Q: What are the two sequences?

A: The target is a YbjN domain-containing protein from Rhodobacterales, possibly just one domain of it: MFLKWSLLALLVSAPAFAQEMTPKAEYSPQMVALEAALDRQGTVDRGWRAHGEPVLYGALSAVTHIVHYRAYFEDCAAQTDCQRVDFLAKYDAASYTKDPDRLELFMAEHPGARVAYHVSEPVMIVQMSASLDPALSKKDIRQIVTSWSALLYDVNNDLYLPNITSN

The starting binder is a nanobody, numbered sequentially along its chain rather than by an antibody scheme: QVQLVESGGGLVQAGGSLRLSCAASGITSRVYDYAWYRQDPGKQRALVARIDIFDDLHYDDSVKGRFTISRDNAKNTVHLQMNSLKPEDTAVYYCNARDVFSGRDYWGQGTQVTVSS

Modelled complex:
């Protein structure tokens, strides 16, 4: 009789209209290796985009600055096997050279990278893309991180106005 | 070539909801900000919401807390969830993609949103 009260269980008579959130992607071995290599160069934390795609939030020293960057995993099959990573860092435009000849030479020295000014905000954007093909070795993955770290170092060494205009 | 196709507009009563979708095609390795703009008769297009290349969100004050922009990278779609709609939200809504390096804009054809009182 009192468990007919378990019609009380029908107190949840209004089912929640909660939309299931997109599941977060799991890291592949290449993504774990990349994260580990980034963690050796500085700090790195895991994050997730709105639909569960993975992103890394990182920071590392470049000359006299701590540079914050994000690594976006892309081309993810079944949310588990991402084939590309896009690194992005944002800089205050006022502190960096706008000389197009210097920027062109800089990018020629950094294949796979792009440095350009945002058209509507006072920021300079630095981007590097790299493959995470499953055939890549751990050494190949470490080289991606070495290239990113070197790029950020060279941005601050070669494009930061106090470092190039002290004469 | 980047092409944008909007859907999800229509007529809705005040207090209701709509979800606008923007299918993007022709996206290569370039980096884009995505946005929704609105246009009132006789006025210039105005920014409603933007999701930038860092996934950072920007809203016009009039829609903050009511509208949500999102991007589904696997499907190359951008959405605008519009809740608590008001008659003043009535406008043509346009999807925009902007190449942040060249400054080139791509626009959809627009979708009408009409909010009746």
């Amino acid at each position: 009789m009192f468990l007919k009260w378990s019609l009380l269980a029908l107190l949840v008579s209004a089912p929640a209209f909660a939309q299931e959130m997109t599941p977060k992607a799991e890291y592949s071995p290449q993504m774990v290796a990349l994260e580990a290599a980034l963690d050796r160069q500085g700090t790195v934390d895991r994050g997730w985009r709105a639909h569960g795609e993975p992103v890394l939030y990182g920071a590392l020293s470049a000359v006299t600055h701590i540079v914050h960057y994000r690594a976006y995993f892309e081309d993810c099959a079944a949310q588990t096997d991402c084939q590309r990573v896009d690194f992005l860092a944002k800089y205050d435009a006022a502190s960096y050279t706008k000389d197009p000849d210097r920027l062109e030479l800089f990018m020629a020295e950094h294949p796979g990278a792009r440095v350009a000014y945002h058209v509507s905000e006072p920021v300079m954007i630095v981007q590097m893309s790299a493959s995470l093909d499953p055939a890549l070795s751990k050494k190949d993955i470490r080289q991606i991180v070495t290239s990113w770290s070197a790029l950020l170092y060279d941005v601050n060494n070669d494009l930061y106005l106090p470092n190039i205009t002290s004469n | 070539q980047v092409q944008l196709v909007e859907s999800g507009g229509g007529l809705v009563q005040a207090g209701g909801s709509l979800r606008l979708s923007c299918a993007a095609s022709g996206i290569t390795s370039r980096v884009y900000d995505y946005a929704w703009y609105r246009q009132d008769p006789g006025k210039q297009r105005a920014l409603v919401a933007r999701i930038d290349i860092f996934d950072d969100l920007h809203y016009d004050d009039s829609v903050k807390g009511r509208f949500t922009i999102s991007r589904d990278n696997a499907k190359n779609t951008v959405h605008l969830q519009m809740n608590s709609l008001k008659p003043e939200d009535t406008a043509v809504y346009y999807c925009n993609a902007r190449d942040v390096f060249s400054g080139r804009d791509y626009w959809g054809q627009g979708t009408q949103v009409t909010v009746s009182s």

Q: Where does it sit?

A: Mostly against the target's strands, where nonpolar L88, A116 and I125 lie among charged residues such as R49, R70, E74, K90 and R114. A target loop adds H118, V119 and E121. All structures and outcomes here are computed, and none reflects a measured affinity. Each mutant is built on, and compared with, the best design so far, called the incumbent.

Q: In the binder's CDR3, V100 rests against target H118 and I125, while G103 grazes V119. How does V100L/G103Y affect the bound state?

A: It is predicted to be destabilised. Y103 hydrogen-bonds to the target's Y117 backbone and meets V119, but L100 loses I125, and binder N73 loses its backbone hydrogen bond to target E53. The added bulk may shift the binder, though neither substitution can be blamed alone.

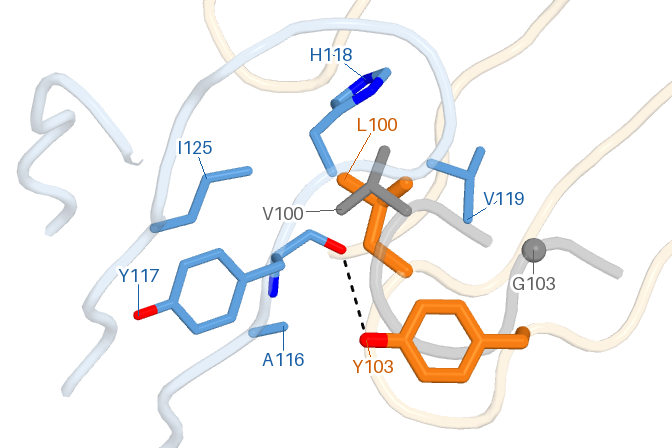
V100L/G103Y near Y117, H118, V119 and I125, with old side chains gray, new ones orange and target residues blue. In every panel, a dashed line is a polar contact in that particular model; only those that persist from model to model count as bonds in the text.

Q: What's the verdict on V100I, at that same contact with target H118 and I125?

A: Neutral: predicted binding is about unchanged, so the incumbent stays. I100 keeps H118 and trades I125 for a backbone hydrogen bond with V119. Isoleucine shares valine's beta branch, which may explain the tolerance.

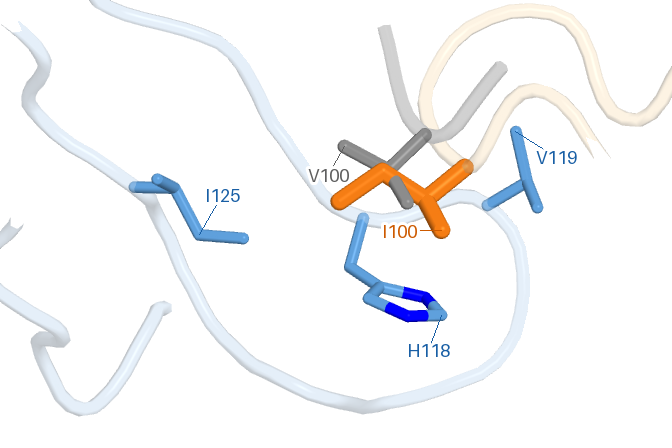
V100I beside target H118, V119 and I125.

Q: Binder Y34, in CDR1, has no stable contact, while I53, in CDR2, leans on target L88 and I125. Does Y34F/I53V improve recognition?

A: No; predicted recognition is essentially unaffected, and the pair is not kept. F34 also lacks a stable contact, and the shorter V53 holds only L88. That lost reach to I125 apparently costs little.

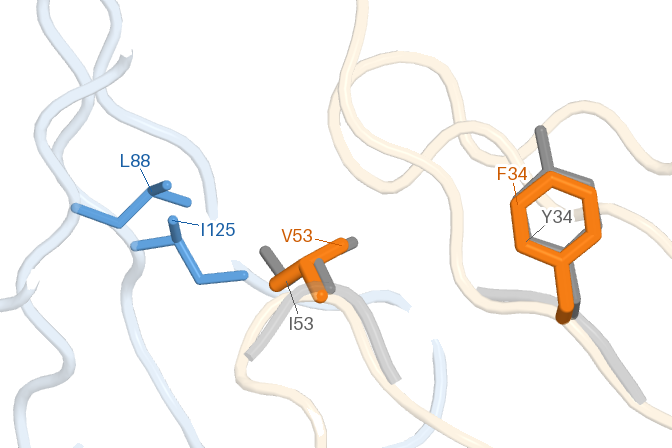
Y34F/I53V with target L88 and I125.

Q: Binder I53 and V100 both touch target I125, and L88 and H118 respectively. True or false: I53M/V100Y binds less tightly than the incumbent.

A: True, as predicted. The mutant has no reliable modelled position, so its contacts cannot explain the loss. Crowding around I125 is one possibility.

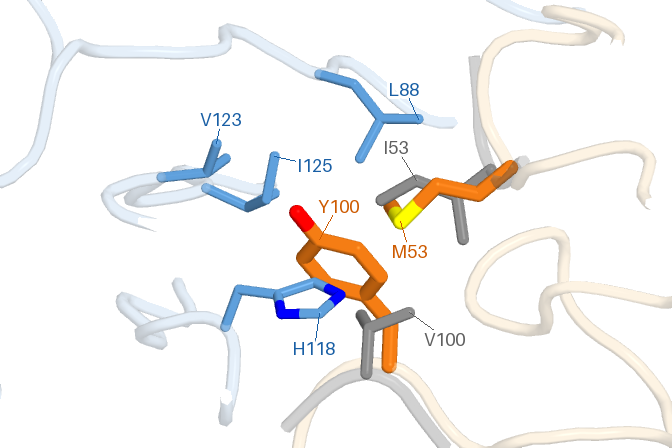
I53M/V100Y near target L88, H118 and I125.

Q: In CDR3, V100 meets target H118 and I125, and F101 lies against R114, A116 and I125. What does V100I/F101L do to the bound state?

A: It is predicted to be greatly destabilised, with no dependable docking arrangement. Since V100I alone is neutral, suspicion falls on F101L, at least in this pairing. Leucine probably cannot replace the ring's broad, flat surface.

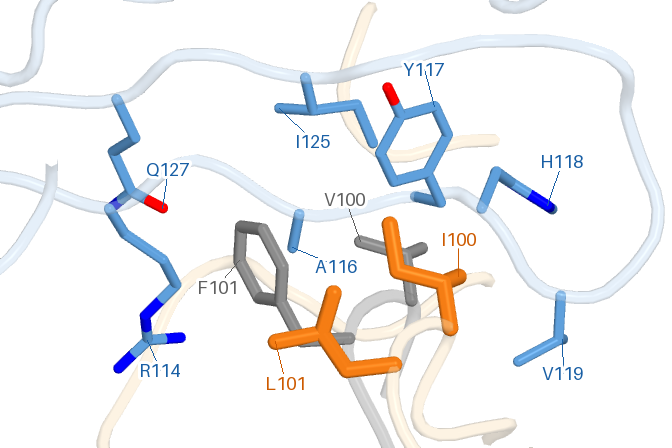
V100I/F101L among target R114, A116, H118 and I125.

Q: In CDR2, F54 makes backbone hydrogen bonds to target R70 and Y72 and nestles against R70, L88, A89, K90 and I125. Binder H58 only brushes target E121. What's the verdict on F54M/H58K?

A: Favourable: predicted binding improves, and this becomes the incumbent. M54 keeps all those contacts except I125, K58 has no settled partner, and binder D52 gains a salt bridge to target K90. Flexible methionine may let the loop seat better, but the two substitutions' contributions cannot be separated.

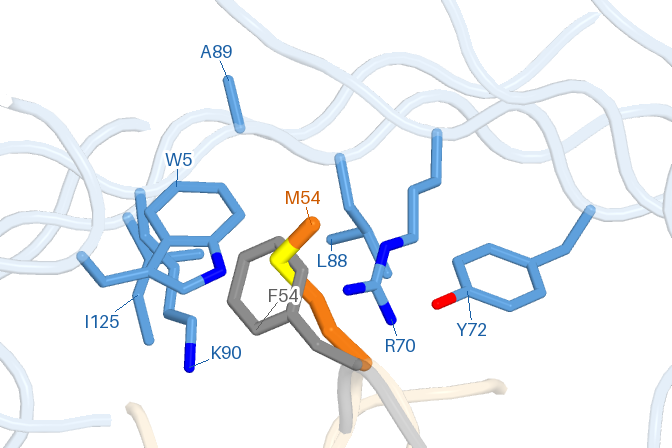
F54M beside target R70, Y72, L88, A89, K90 and I125.

Q: R30, in CDR1, forms a salt bridge with target E74 and lies against Y72 and D86, though near the like-charged R49. Binder K58 has no lasting contact. Does R30Y/K58Y improve recognition?

A: No, predicted recognition is far worse, and the binder cannot be placed with confidence. Losing the E74 salt bridge is a plausible cause, but two positive charges disappear together.

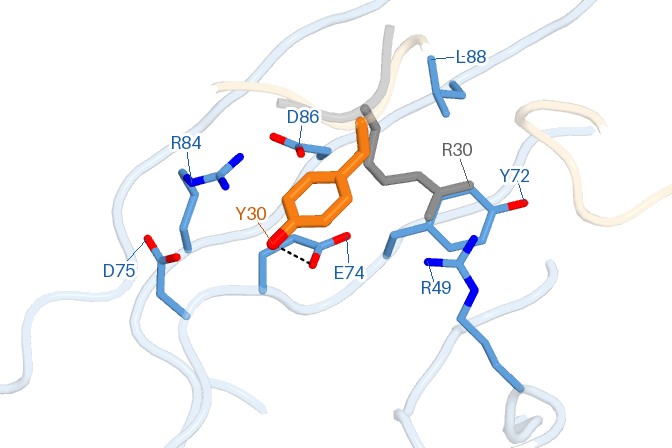
R30Y near target R49, Y72, E74 and D86.

Q: V31, in CDR1, makes only glancing contact with target R114 and Q127. True or false: V31S binds less tightly than the incumbent.

A: False; it is predicted to bind more tightly and takes over as incumbent. S31 hydrogen-bonds to R114. Binder R30 gains a backbone hydrogen bond to target Q127, and binder N73 a hydrogen bond to target R49, although V100 slips off the target's H118. A small hydroxyl seems to suit these polar surroundings better than valine's methyl groups.

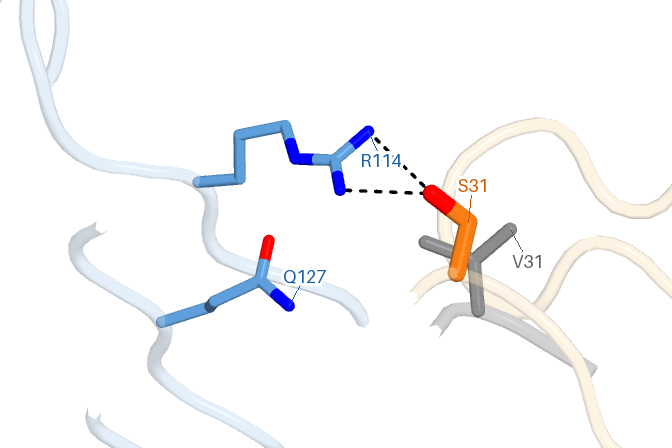
V31S beside target R114 and Q127.

Q: R50, in CDR2, forms a salt bridge with target E121. How would you characterise the impact of R50D on the bound state?

A: The prediction is destabilisation. D50 finds no regular partner. It removes the salt bridge and probably faces the glutamate with a repelling charge.

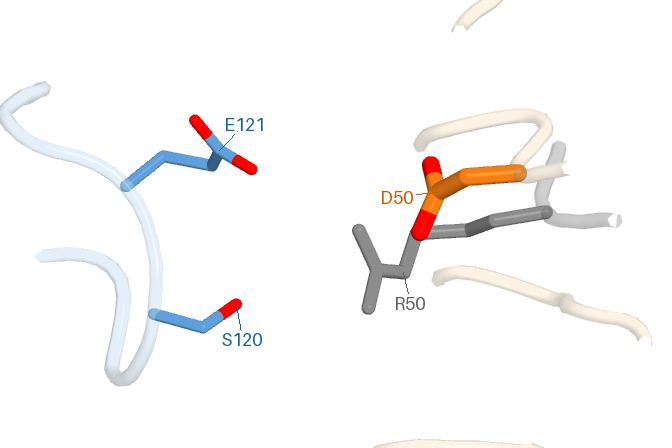
R50D near target S120 and E121.

Q: D55, also in CDR2, pairs with target R49 in a salt bridge. What's the verdict on D55R?

A: Strongly unfavourable, with much weaker predicted binding and no trustworthy placement. An arginine would be expected to repel R49, where aspartate attracts it.

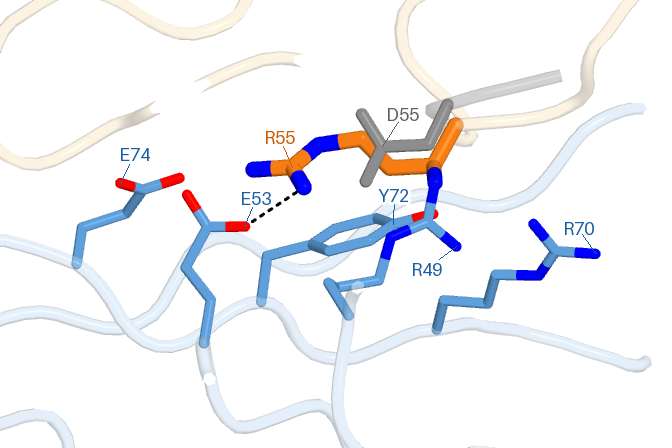
D55R near target R49, R70 and Y72.

Q: In the incumbent, F101 covers target R114, V115, A116 and Q127. Does F101I improve recognition?

A: No, predicted recognition worsens. I101 touches only A116, and binder S31 and D33 lose their hydrogen bonds to target R114 and H118. Binder V100 gains contacts with target H118 and V119, evidently too little to compensate. Together with the leucine mutant, this suggests that the ring both covers the surface and helps position CDR1.

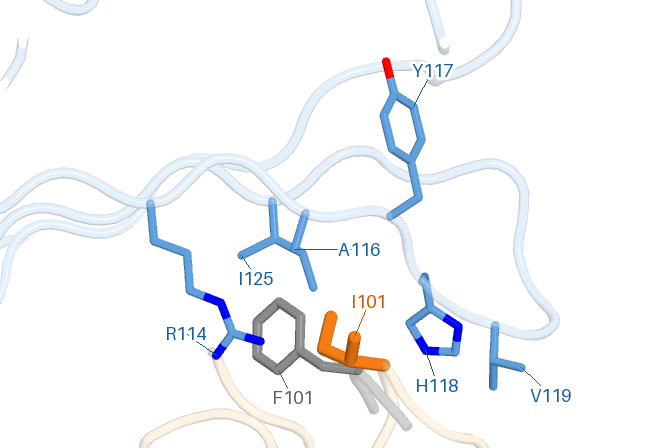
F101I near target R114, A116 and H118, with the old binder overlaid on the new pose.

Q: In CDR1, S29 skims target R84 and R114. Binder R30 pairs with target E74, rests on Y72, D86 and L88, and makes a backbone hydrogen bond to Q127. True or false: S29M/R30L binds less tightly than the incumbent.

A: True, and by a wide predicted margin. L30 retains only the backbone bond, M29 just grazes R114, and binder N73 loses its hydrogen bond to target R49. The lost arginine contacts are the likeliest explanation, although R30 is never changed alone.

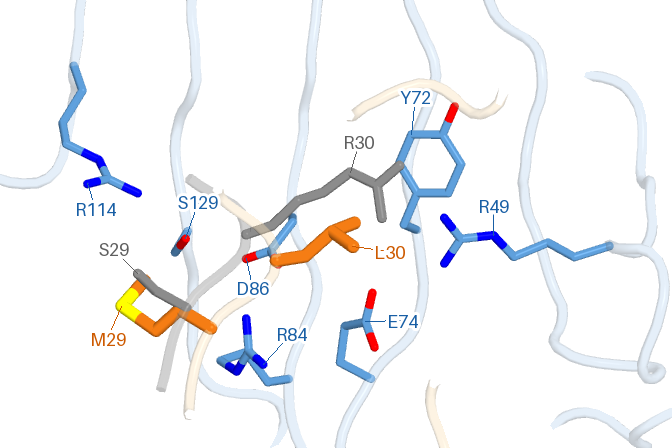
S29M/R30L near target Y72, E74, D86 and R114.

Q: Binder V100 now sits only loosely against target A116, H118 and I125. What is the impact of V100Y on the bound state?

A: It is computed to be less stable. Y100 presses against all three, but binder R30 and S31 lose their hydrogen bonds to target Q127 and R114. The large ring may gain its packing by nudging CDR1 out of place.

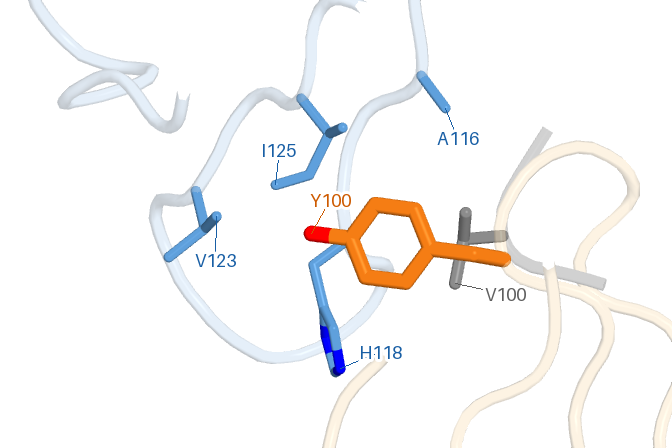
V100Y beside target A116, H118 and I125.

Q: Returning to binder D55 and its salt bridge with target R49, what's the verdict on D55T?

A: Unfavourable: predicted binding is far weaker, and no convincing arrangement emerges. Threonine is uncharged, so repulsion alone cannot explain both substitutions here. The aspartate itself seems to matter, probably through its negative charge.

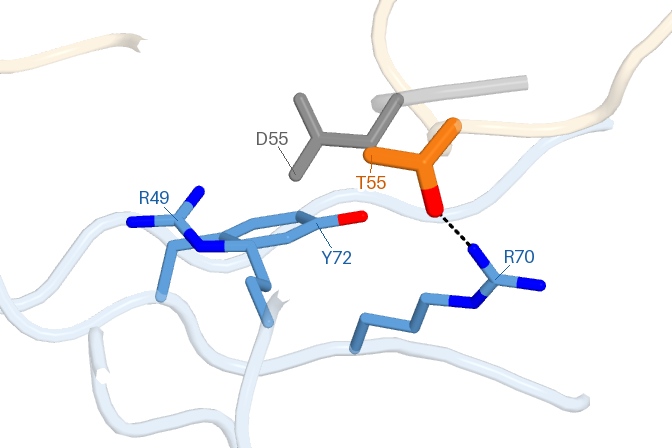
D55T near target R49, R70 and Y72.

Q: R98, in CDR3, leans against target V119. Does R98L improve recognition?

A: Yes, predicted recognition improves, making this the incumbent. L98 keeps the V119 contact. Binder V100 regains target H118, and binder F101 swaps target V115 for I125. Leucine probably suits a nonpolar partner better than a charged arginine does.

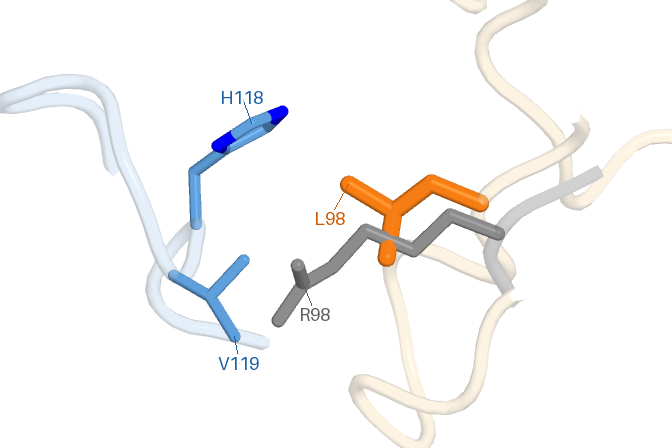
R98L beside target H118 and V119.

Q: Which design is best overall?

A: The one carrying V31S/F54M/H58K/R98L, whose predicted binding is far better than the starting design's, with a confidently modelled interface: QVQLVESGGGLVQAGGSLRLSCAASGITSRSYDYAWYRQDPGKQRALVARIDIMDDLKYDDSVKGRFTISRDNAKNTVHLQMNSLKPEDTAVYYCNALDVFSGRDYWGQGTQVTVSS

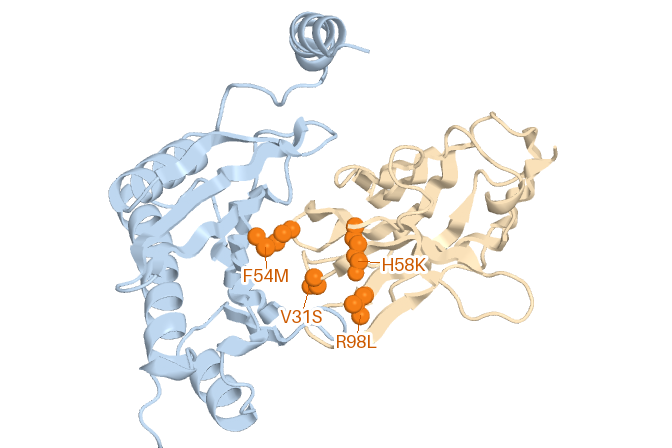
The final complex, with the target pale blue, the binder pale orange and side chains differing from the start as orange spheres.

Q: What does this target want from a binder?

A: The predictions favor nonpolar packing bordered by matched charges. The binder's I53 and M54 cover the target's L88 region, L98 meets target V119, and an aromatic ring at 101 spans target R114, A116, I125 and Q127. Position 100 does best with valine or isoleucine.

Around these, they favor binder R30 facing target E74, a small hydroxyl at 31 for target R114, and a positive charge at 50 for target E121, which binder K58 also reaches in the final model. Binder D52 and D56 pair with target K90, D56 also with R70, and binder D33 hydrogen-bonds to target H118, though these three aspartates are untested. Aspartate is also favored at 55, even though its salt bridge to target R49 is not evident in the final model.

The changes to avoid, on these predictions, are reversing the charge at 50, replacing D55 or probably R30, exchanging the ring at 101 for a branched side chain, and putting a bulky ring at 100.